# Fitting a nanobody to a TfoX N-terminal domain

This site poses a problem of mixed chemistry. Greasy target side chains such as Leu, Ile and Phe lie among charged ones such as Glu, Asp and Arg, so a binder must cover the former without stranding the latter. The target is a TfoX N-terminal domain-containing protein from a Gammaproteobacteria bacterium.

Target sequence: MTISPGHEQFVEYVVDLSQVIGPVYSKRMFGGHGIFLEGVMFGLVFNSTLYFKVDSDSRERYVSRGLDPFSYERKGKTTNLNYYQAPEEVLDDLNHERLE

Starting nanobody: QVQLAESGGGLVQPGGSLRLSCSASGGILGVLAMGWYRQAPGKQRELVASIYIILGGRTNYADSVKGRFTISRDNVEKRVYLEMNNLKPEDTAVYYCNAAGIGRAYWGQGTQVTVSS

Computed backbone of the complex, before any changes:
Amino acid sequence: MTISPGHEQFVEYVVDLSQVIGPVYSKRMFGGHGIFLEGVMFGLVFNSTLYFKVDSDSRERYVSRGLDPFSYERKGKTTNLNYYQAPEEVLDDLNHERLE
Amino acid sequence: QVQLAESGGGLVQPGGSLRLSCSASGGILGVLAMGWYRQAPGKQRELVASIYIILGGRTNYADSVKGRFTISRDNVEKRVYLEMNNLKPEDTAVYYCNAAGIGRAYWGQGTQVTVSS
Repeated sequence: MTISPGHEQFVEYVVDLSQVIGPVYSKRMFGGHGIFLEGVMFGLVFNSTLYFKVDSDSRERYVSRGLDPFSYERKGKTTNLNYYQAPEEVLDDLNHERLE
Repeated sequence: QVQLAESGGGLVQPGGSLRLSCSASGGILGVLAMGWYRQAPGKQRELVASIYIILGGRTNYADSVKGRFTISRDNVEKRVYLEMNNLKPEDTAVYYCNAAGIGRAYWGQGTQVTVSS
């Protein structure tokens, strides 16, 4: 597992691009960064990987695509946070201008 | 990539009602909020109503439509509805469905709503 020099830059990038939905901000959490809007965490960036919060309706779509859940281990306990790897189409959107 | 298709526009008398529908397809897992905008002739596009999927379905409305319009969603089918009641001539506009993800917004083609006697 590599904490790349680009992790913080990726977090800033995600936050900047997310401004289209409102005043998104980040906070250090769970060994990475939580991504928030109006006090609600909807995303998580860990080791330069973006994860989205899922609900009971969306979880099946992540699982069926083979996207992995994020789990957090602290003091020997593993906690599953109901966050799954962002699907490819989201990653493509994040890199839209860079690919053009 | 997200594709949006609107329906439900039309001509209605003042005081009447319409229900707009928008369906989203494609890469919908990256959509964080959906909503409706409108653009009247000679005016800039303005927000009408939005629903934040990531905020537990919290809704937001333009002051001019509060109490008359209701936005709702169907998470299973990724549809968003705009119920418009007590319509007024100033509600006449092209209504656009919008979906917003990180760094990108998607727009439908628009559906005309005309409120006239």

Numbering is sequential along each chain, with no antibody scheme. All structures and binding outcomes here are computed, not measured. Each design is built on the running best and compared with it.

## CDR1 and the target's helices

Binder Gly30 only grazes target Phe52 and Val90. Would Gly30 to Ala tighten or loosen the grip?

Prediction: Tighten it, and this becomes the running best. Ala30 lightly touches target Glu89 and Val90. Contacts explain little, though alanine may steady the loop.

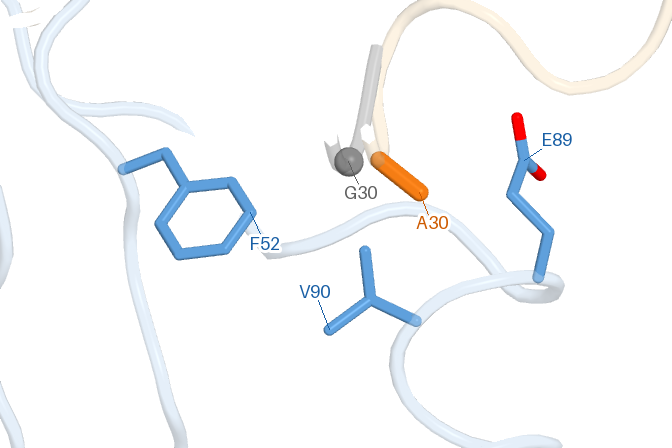
Gly30 to Ala near target Phe52, Glu89 and Val90, with the old side chain gray, the new one orange and target residues blue. In every panel, a dashed line is a polar contact in that particular model; the text goes by what most predictions agree on, which may be fewer bonds.

Binder Leu29 rests against target Arg61, Tyr62 and Pro87. Would the Leu29 to Trp variant bind less well than the running best?

Prediction: Yes, less well. Trp29 reaches further, adding target Phe52, Arg65, Leu67 and Val90, but CDR3 loses its backbone hydrogen bond to target Leu17. The bulky ring may shift the whole binder.

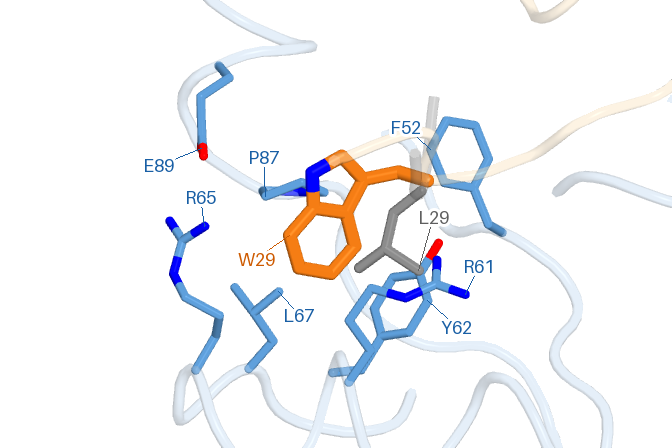
Leu29 to Trp among target Phe52, Arg61, Tyr62, Arg65 and Pro87.

Binder Gly27 skims target Glu89. Is the Gly27 to Asp variant predicted to bind more strongly?

Prediction: No, it appears comparable. Asp27 leans on Glu89, and the added contact may be offset by repulsion between the acids.

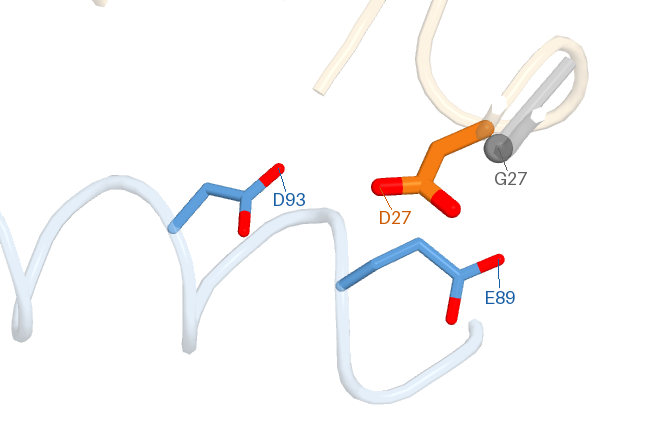
Gly27 to Asp near target Glu89 and Asp93.

## CDR3 along target Val20 and Asp93

Binder Gly101 brushes target Val20 and Ile21, while Gly103 makes the backbone hydrogen bond to Leu17. Does binding rise after Gly101 to Asp with Gly103 to Asn?

Prediction: No, it falls sharply, and no reliable pose emerges. Polar groups may be unwelcome against this greasy patch, but neither mutation can be blamed individually.

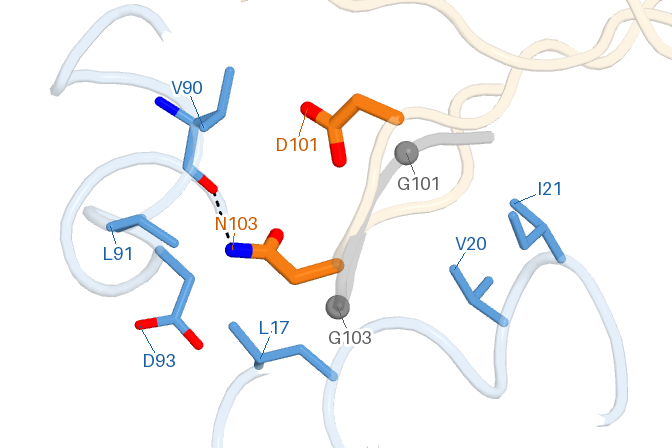
Gly101 to Asp and Gly103 to Asn, with target Leu17, Val20, Ile21 and Asp93.

Binder Ala105 hardly meets target Val20. Would Ala105 to Trp tighten or loosen the grip?

Prediction: Neither, likely. Trp105 lies against Val20, but covering more of it brings no evident reward.

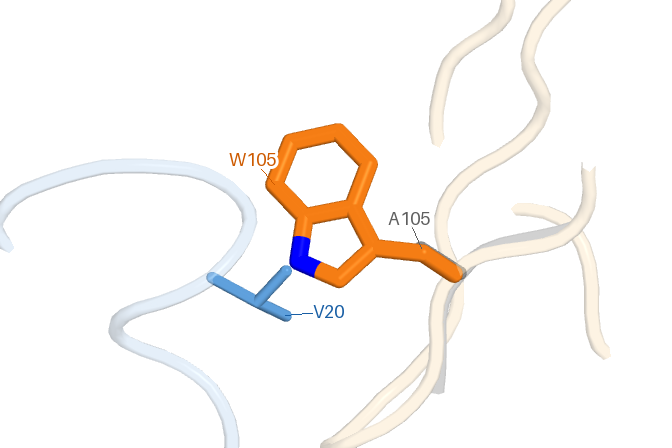
Ala105 to Trp beside target Val20.

Binder Ile28 contacts target Arg61, and binder Arg104 forms a salt bridge with target Asp93. Would Ile28 to Val with Arg104 to Lys bind less well?

Prediction: No, about as well. Val28 has only a faint touch on Arg61, while Lys104 keeps the bridge, suggesting that either positive side chain can serve.

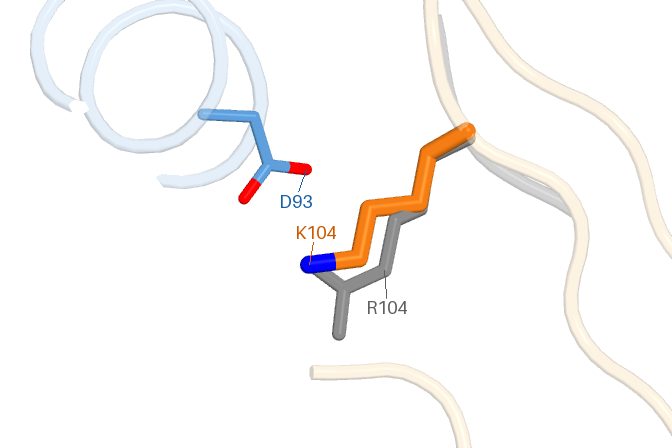
Arg104 to Lys beside target Asp93.

Binder Arg104 thus retains its pairing with target Asp93. Is the Arg104 to Tyr variant predicted to bind more strongly?

Prediction: No, it appears to bind far more weakly. Tyr104 still touches Asp93 but cannot form a salt bridge. Since the lysine variant holds up, lost positive charge is the likely cause.

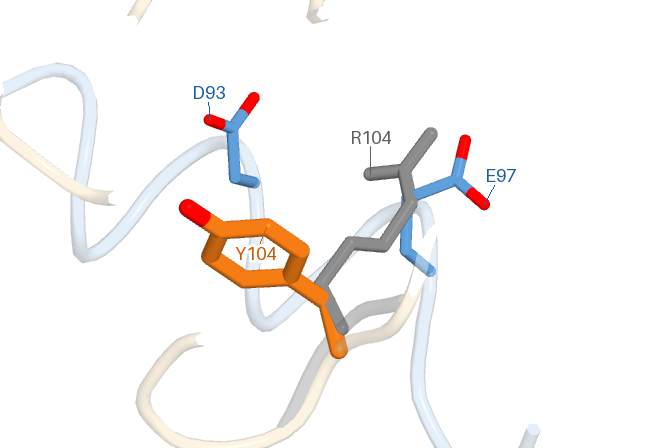
Arg104 to Tyr near target Asp93 and Glu97.

## CDR2 and the loops on either side

Binder Leu55 nestles against target Leu37, Glu38 and Val40. Does binding rise after Leu55 to Phe?

Prediction: No, it falls. Phe55 keeps only Val40. A flat ring probably fits this surface less well than branched leucine.

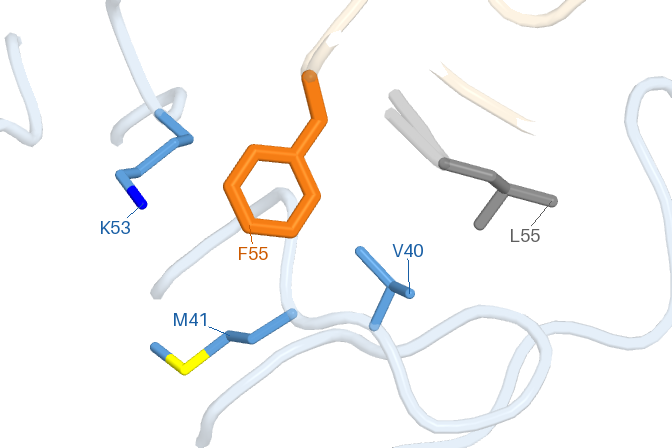
Leu55 to Phe near target Val40, Met41 and Lys53, with the old binder overlaid on the new pose.

Back in CDR3, binder Ala105 still just grazes target Val20. Would Ala105 to His tighten or loosen the grip?

Prediction: Tighten it, making this the running best. His105 also barely reaches Val20, while binder Ala30 settles onto target Glu89 and binder Tyr52 onto target Ile21. Both shifts occur with Trp105 too, so contacts leave the gain unexplained.

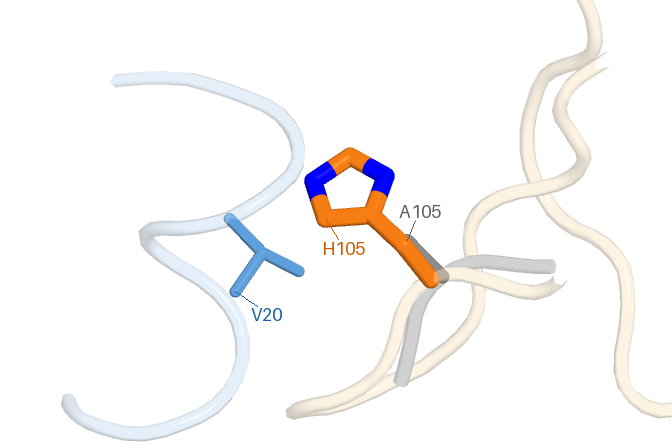
Ala105 to His beside target Val20.

Binder Leu29 sits on target Arg61, Tyr62 and Pro87, and Ala30 on target Glu89 and Val90. Would Leu29 to Tyr with Ala30 to Met bind less well?

Prediction: Yes, much less well. Tyr29 hydrogen bonds to target Arg65 but leaves Tyr62, and Met30 keeps only Val90. Binder Tyr106 also loses its hydrogen bond to target Asp93. Either enlargement, or both, may crowd CDR1.

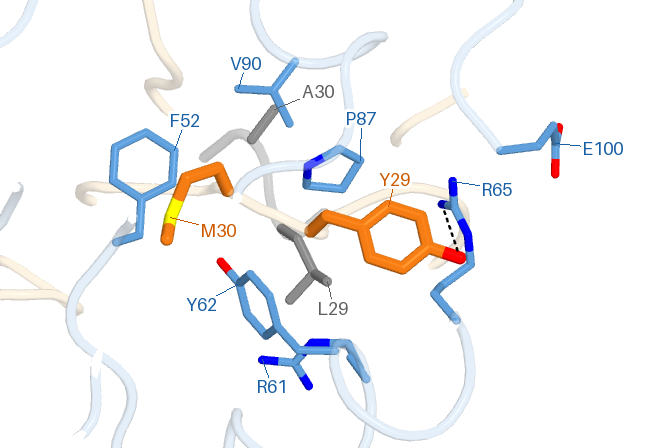
Leu29 to Tyr and Ala30 to Met among target Arg61, Tyr62, Arg65, Pro87 and Val90.

Binder Tyr52 touches target Ile21 and Leu37 and hydrogen bonds to Ile21's backbone, while binder Ile102 meets target Leu17 and Phe52. Is Tyr52 to Arg with Ile102 to Leu predicted to bind more strongly?

Prediction: No, it appears far weaker. Arg52 gains a salt bridge to target Glu38 but abandons Ile21. Leu102 trades target Phe52 for Ser18, Val90 and Leu94. Either loss could outweigh the new contacts.

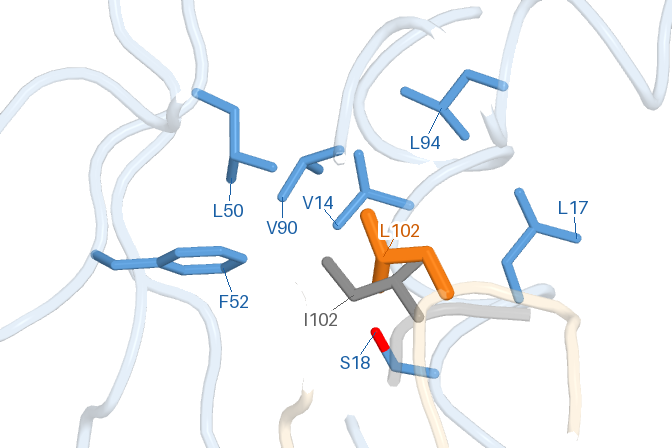
Ile102 to Leu among target Leu17, Ser18, Phe52, Val90 and Leu94.

## CDR1 between target Glu89 and Arg61

Binder Gly27 remains at the fringe of target Glu89. Does binding rise after Gly27 to His?

Prediction: No, it stays flat. His27 meets Glu89, but binder Ala30 lets go of it and the Tyr106 hydrogen bond disappears, perhaps an even trade.

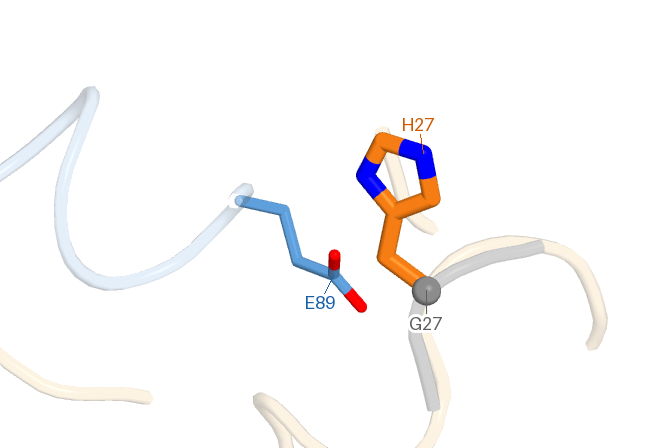
Gly27 to His beside target Glu89.

Binder Gly27 still skims target Glu89. With His105 now present, would Gly27 to Asp tighten or loosen the grip?

Prediction: Neither, likely. Asp27 again puts like charges together, and the same Ala30 and Tyr106 contacts vanish as with His27. This position seems tolerant.

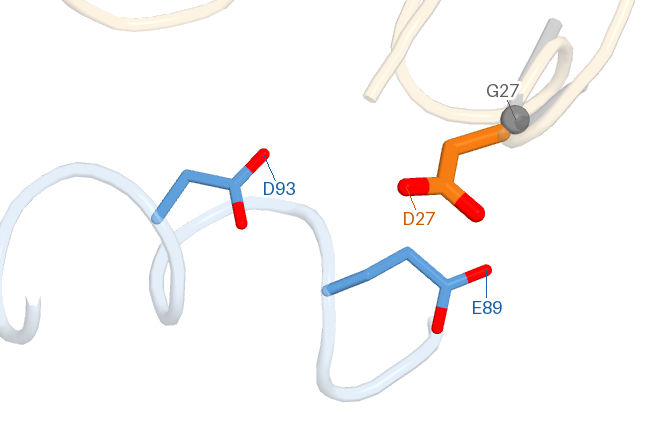
Gly27 to Asp in the His105 design, near target Glu89 and Asp93.

Binder Ile28 now only brushes target Arg61 and Glu89, and Gly103 bonds to target Leu17's backbone. Would Ile28 to Thr with Gly103 to Ala bind less well?

Prediction: No, it would bind better, and it becomes the running best. Thr28 hydrogen bonds to Arg61, and Ala103 tucks against target Leu17, Asp93 and Leu94. The backbone bond now joins binder Ile102 to target Ser18, and Arg104 loses its salt bridge. Either the hydroxyl or the methyl could drive the gain.

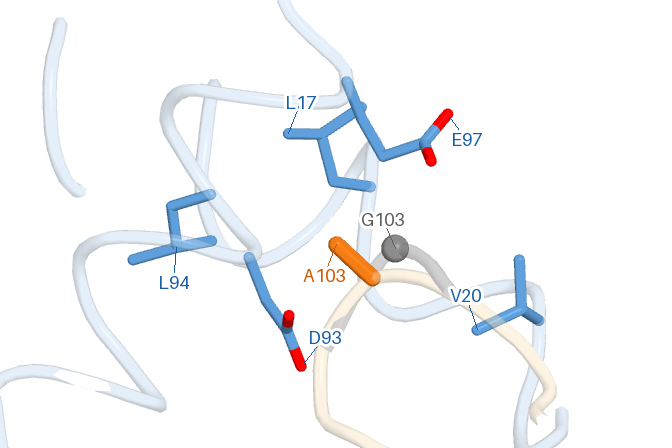
Gly103 to Ala among target Leu17, Val20, Asp93, Leu94 and Glu97.

Binder Leu29 still covers target Arg61, Tyr62 and Pro87. Is the Leu29 to Ser variant predicted to bind more strongly?

Prediction: No, it appears far weaker. Ser29 scarcely reaches those residues, and Thr28 loses its hydrogen bond. Taken with the aromatic variants, this suggests a spot sized for leucine.

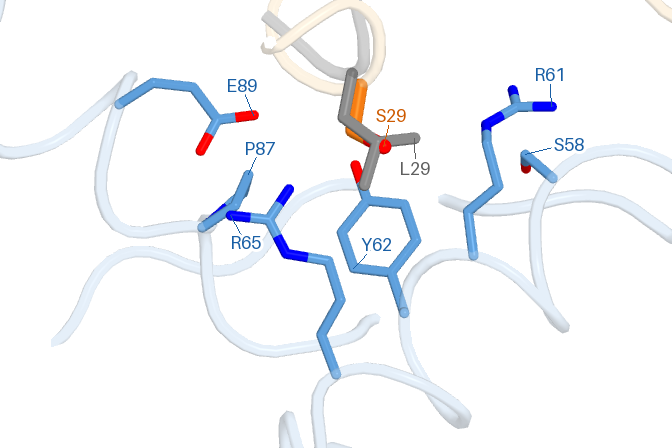
Leu29 to Ser near target Arg61, Tyr62, Arg65 and Pro87.

## The rim around target Ile21 and Asp93

Binder Gly101 lightly touches target Val20, Ile21 and Asp93. Does binding rise after Gly101 to Lys?

Prediction: No, it stays flat. Lys101 approaches target Glu89 and Asp93 without forming a salt bridge. Binder Gln1 gains hydrogen bonds to both while Ala30 slips off Glu89 and Val90, changes that may cancel.

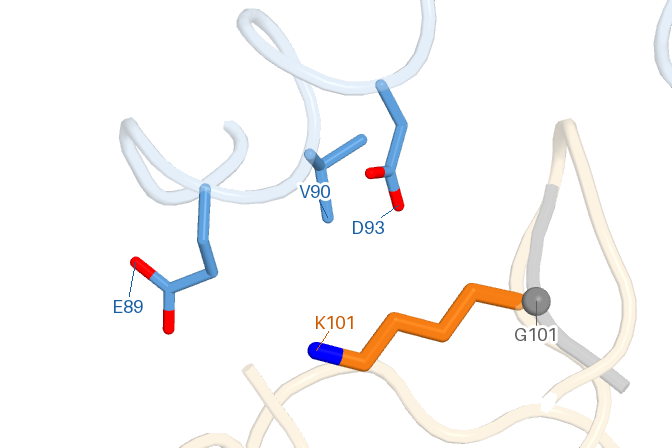
Gly101 to Lys near target Glu89, Val90 and Asp93.

Binder Ala33 has no steady target contact, and Tyr106 hydrogen bonds to target Asp93. Would Ala33 to Arg with Tyr106 to Phe tighten or loosen the grip?

Prediction: Neither, likely, so the running best stands. Arg33 skims target Val20 and Ile21, and Phe106 lacks the hydroxyl for the bond, which appears dispensable in this pairing.

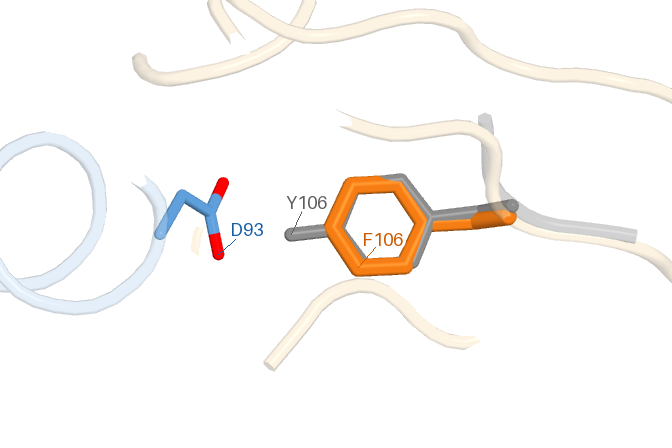
Tyr106 to Phe beside target Asp93.

## The whole interface

The best design carries Ile28 to Thr, Gly30 to Ala, Gly103 to Ala and Ala105 to His, and is predicted to bind far better than the start.

Final nanobody: QVQLAESGGGLVQPGGSLRLSCSASGGTLAVLAMGWYRQAPGKQRELVASIYIILGGRTNYADSVKGRFTISRDNVEKRVYLEMNNLKPEDTAVYYCNAAGIARHYWGQGTQVTVSS

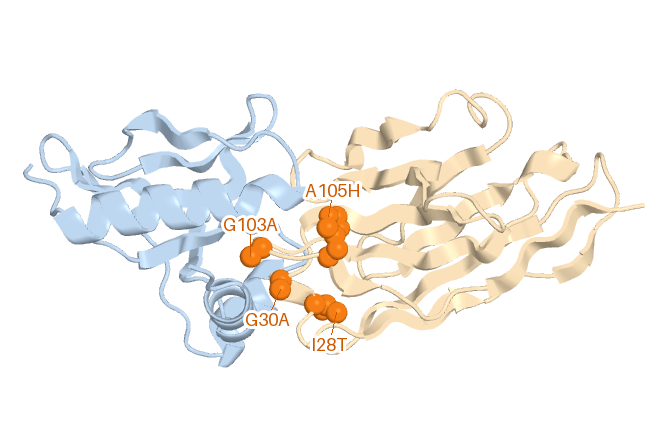
The final complex, target pale blue and binder pale orange, with side chains that differ from the start as orange spheres.

The predictions favor closely fitted hydrophobic side chains: binder Leu29 on target Arg61, Tyr62 and Pro87, and Leu55 on target Leu37 and Val40. Binder Leu32 and Ile102 both meet target Phe52, and binder Tyr52 holds target Ile21, though none of those three is tested alone. Alanine suits position 30 and, alongside Thr28, position 103.

Around that core, they favor polar partners: binder Thr28 for target Arg61, a positive residue at 104 near target Asp93, and His105, which in the final model hydrogen bonds to target Val20's backbone. Binder positions 27 and 106 look forgiving, and 101 accepts lysine.

They disfavor aromatics at binder positions 29, 55 and 104, serine at 29, and the pairings Asp101 with Asn103 and Arg52 with Leu102. Against this target, predicted binding depends more on fit than on sheer contact.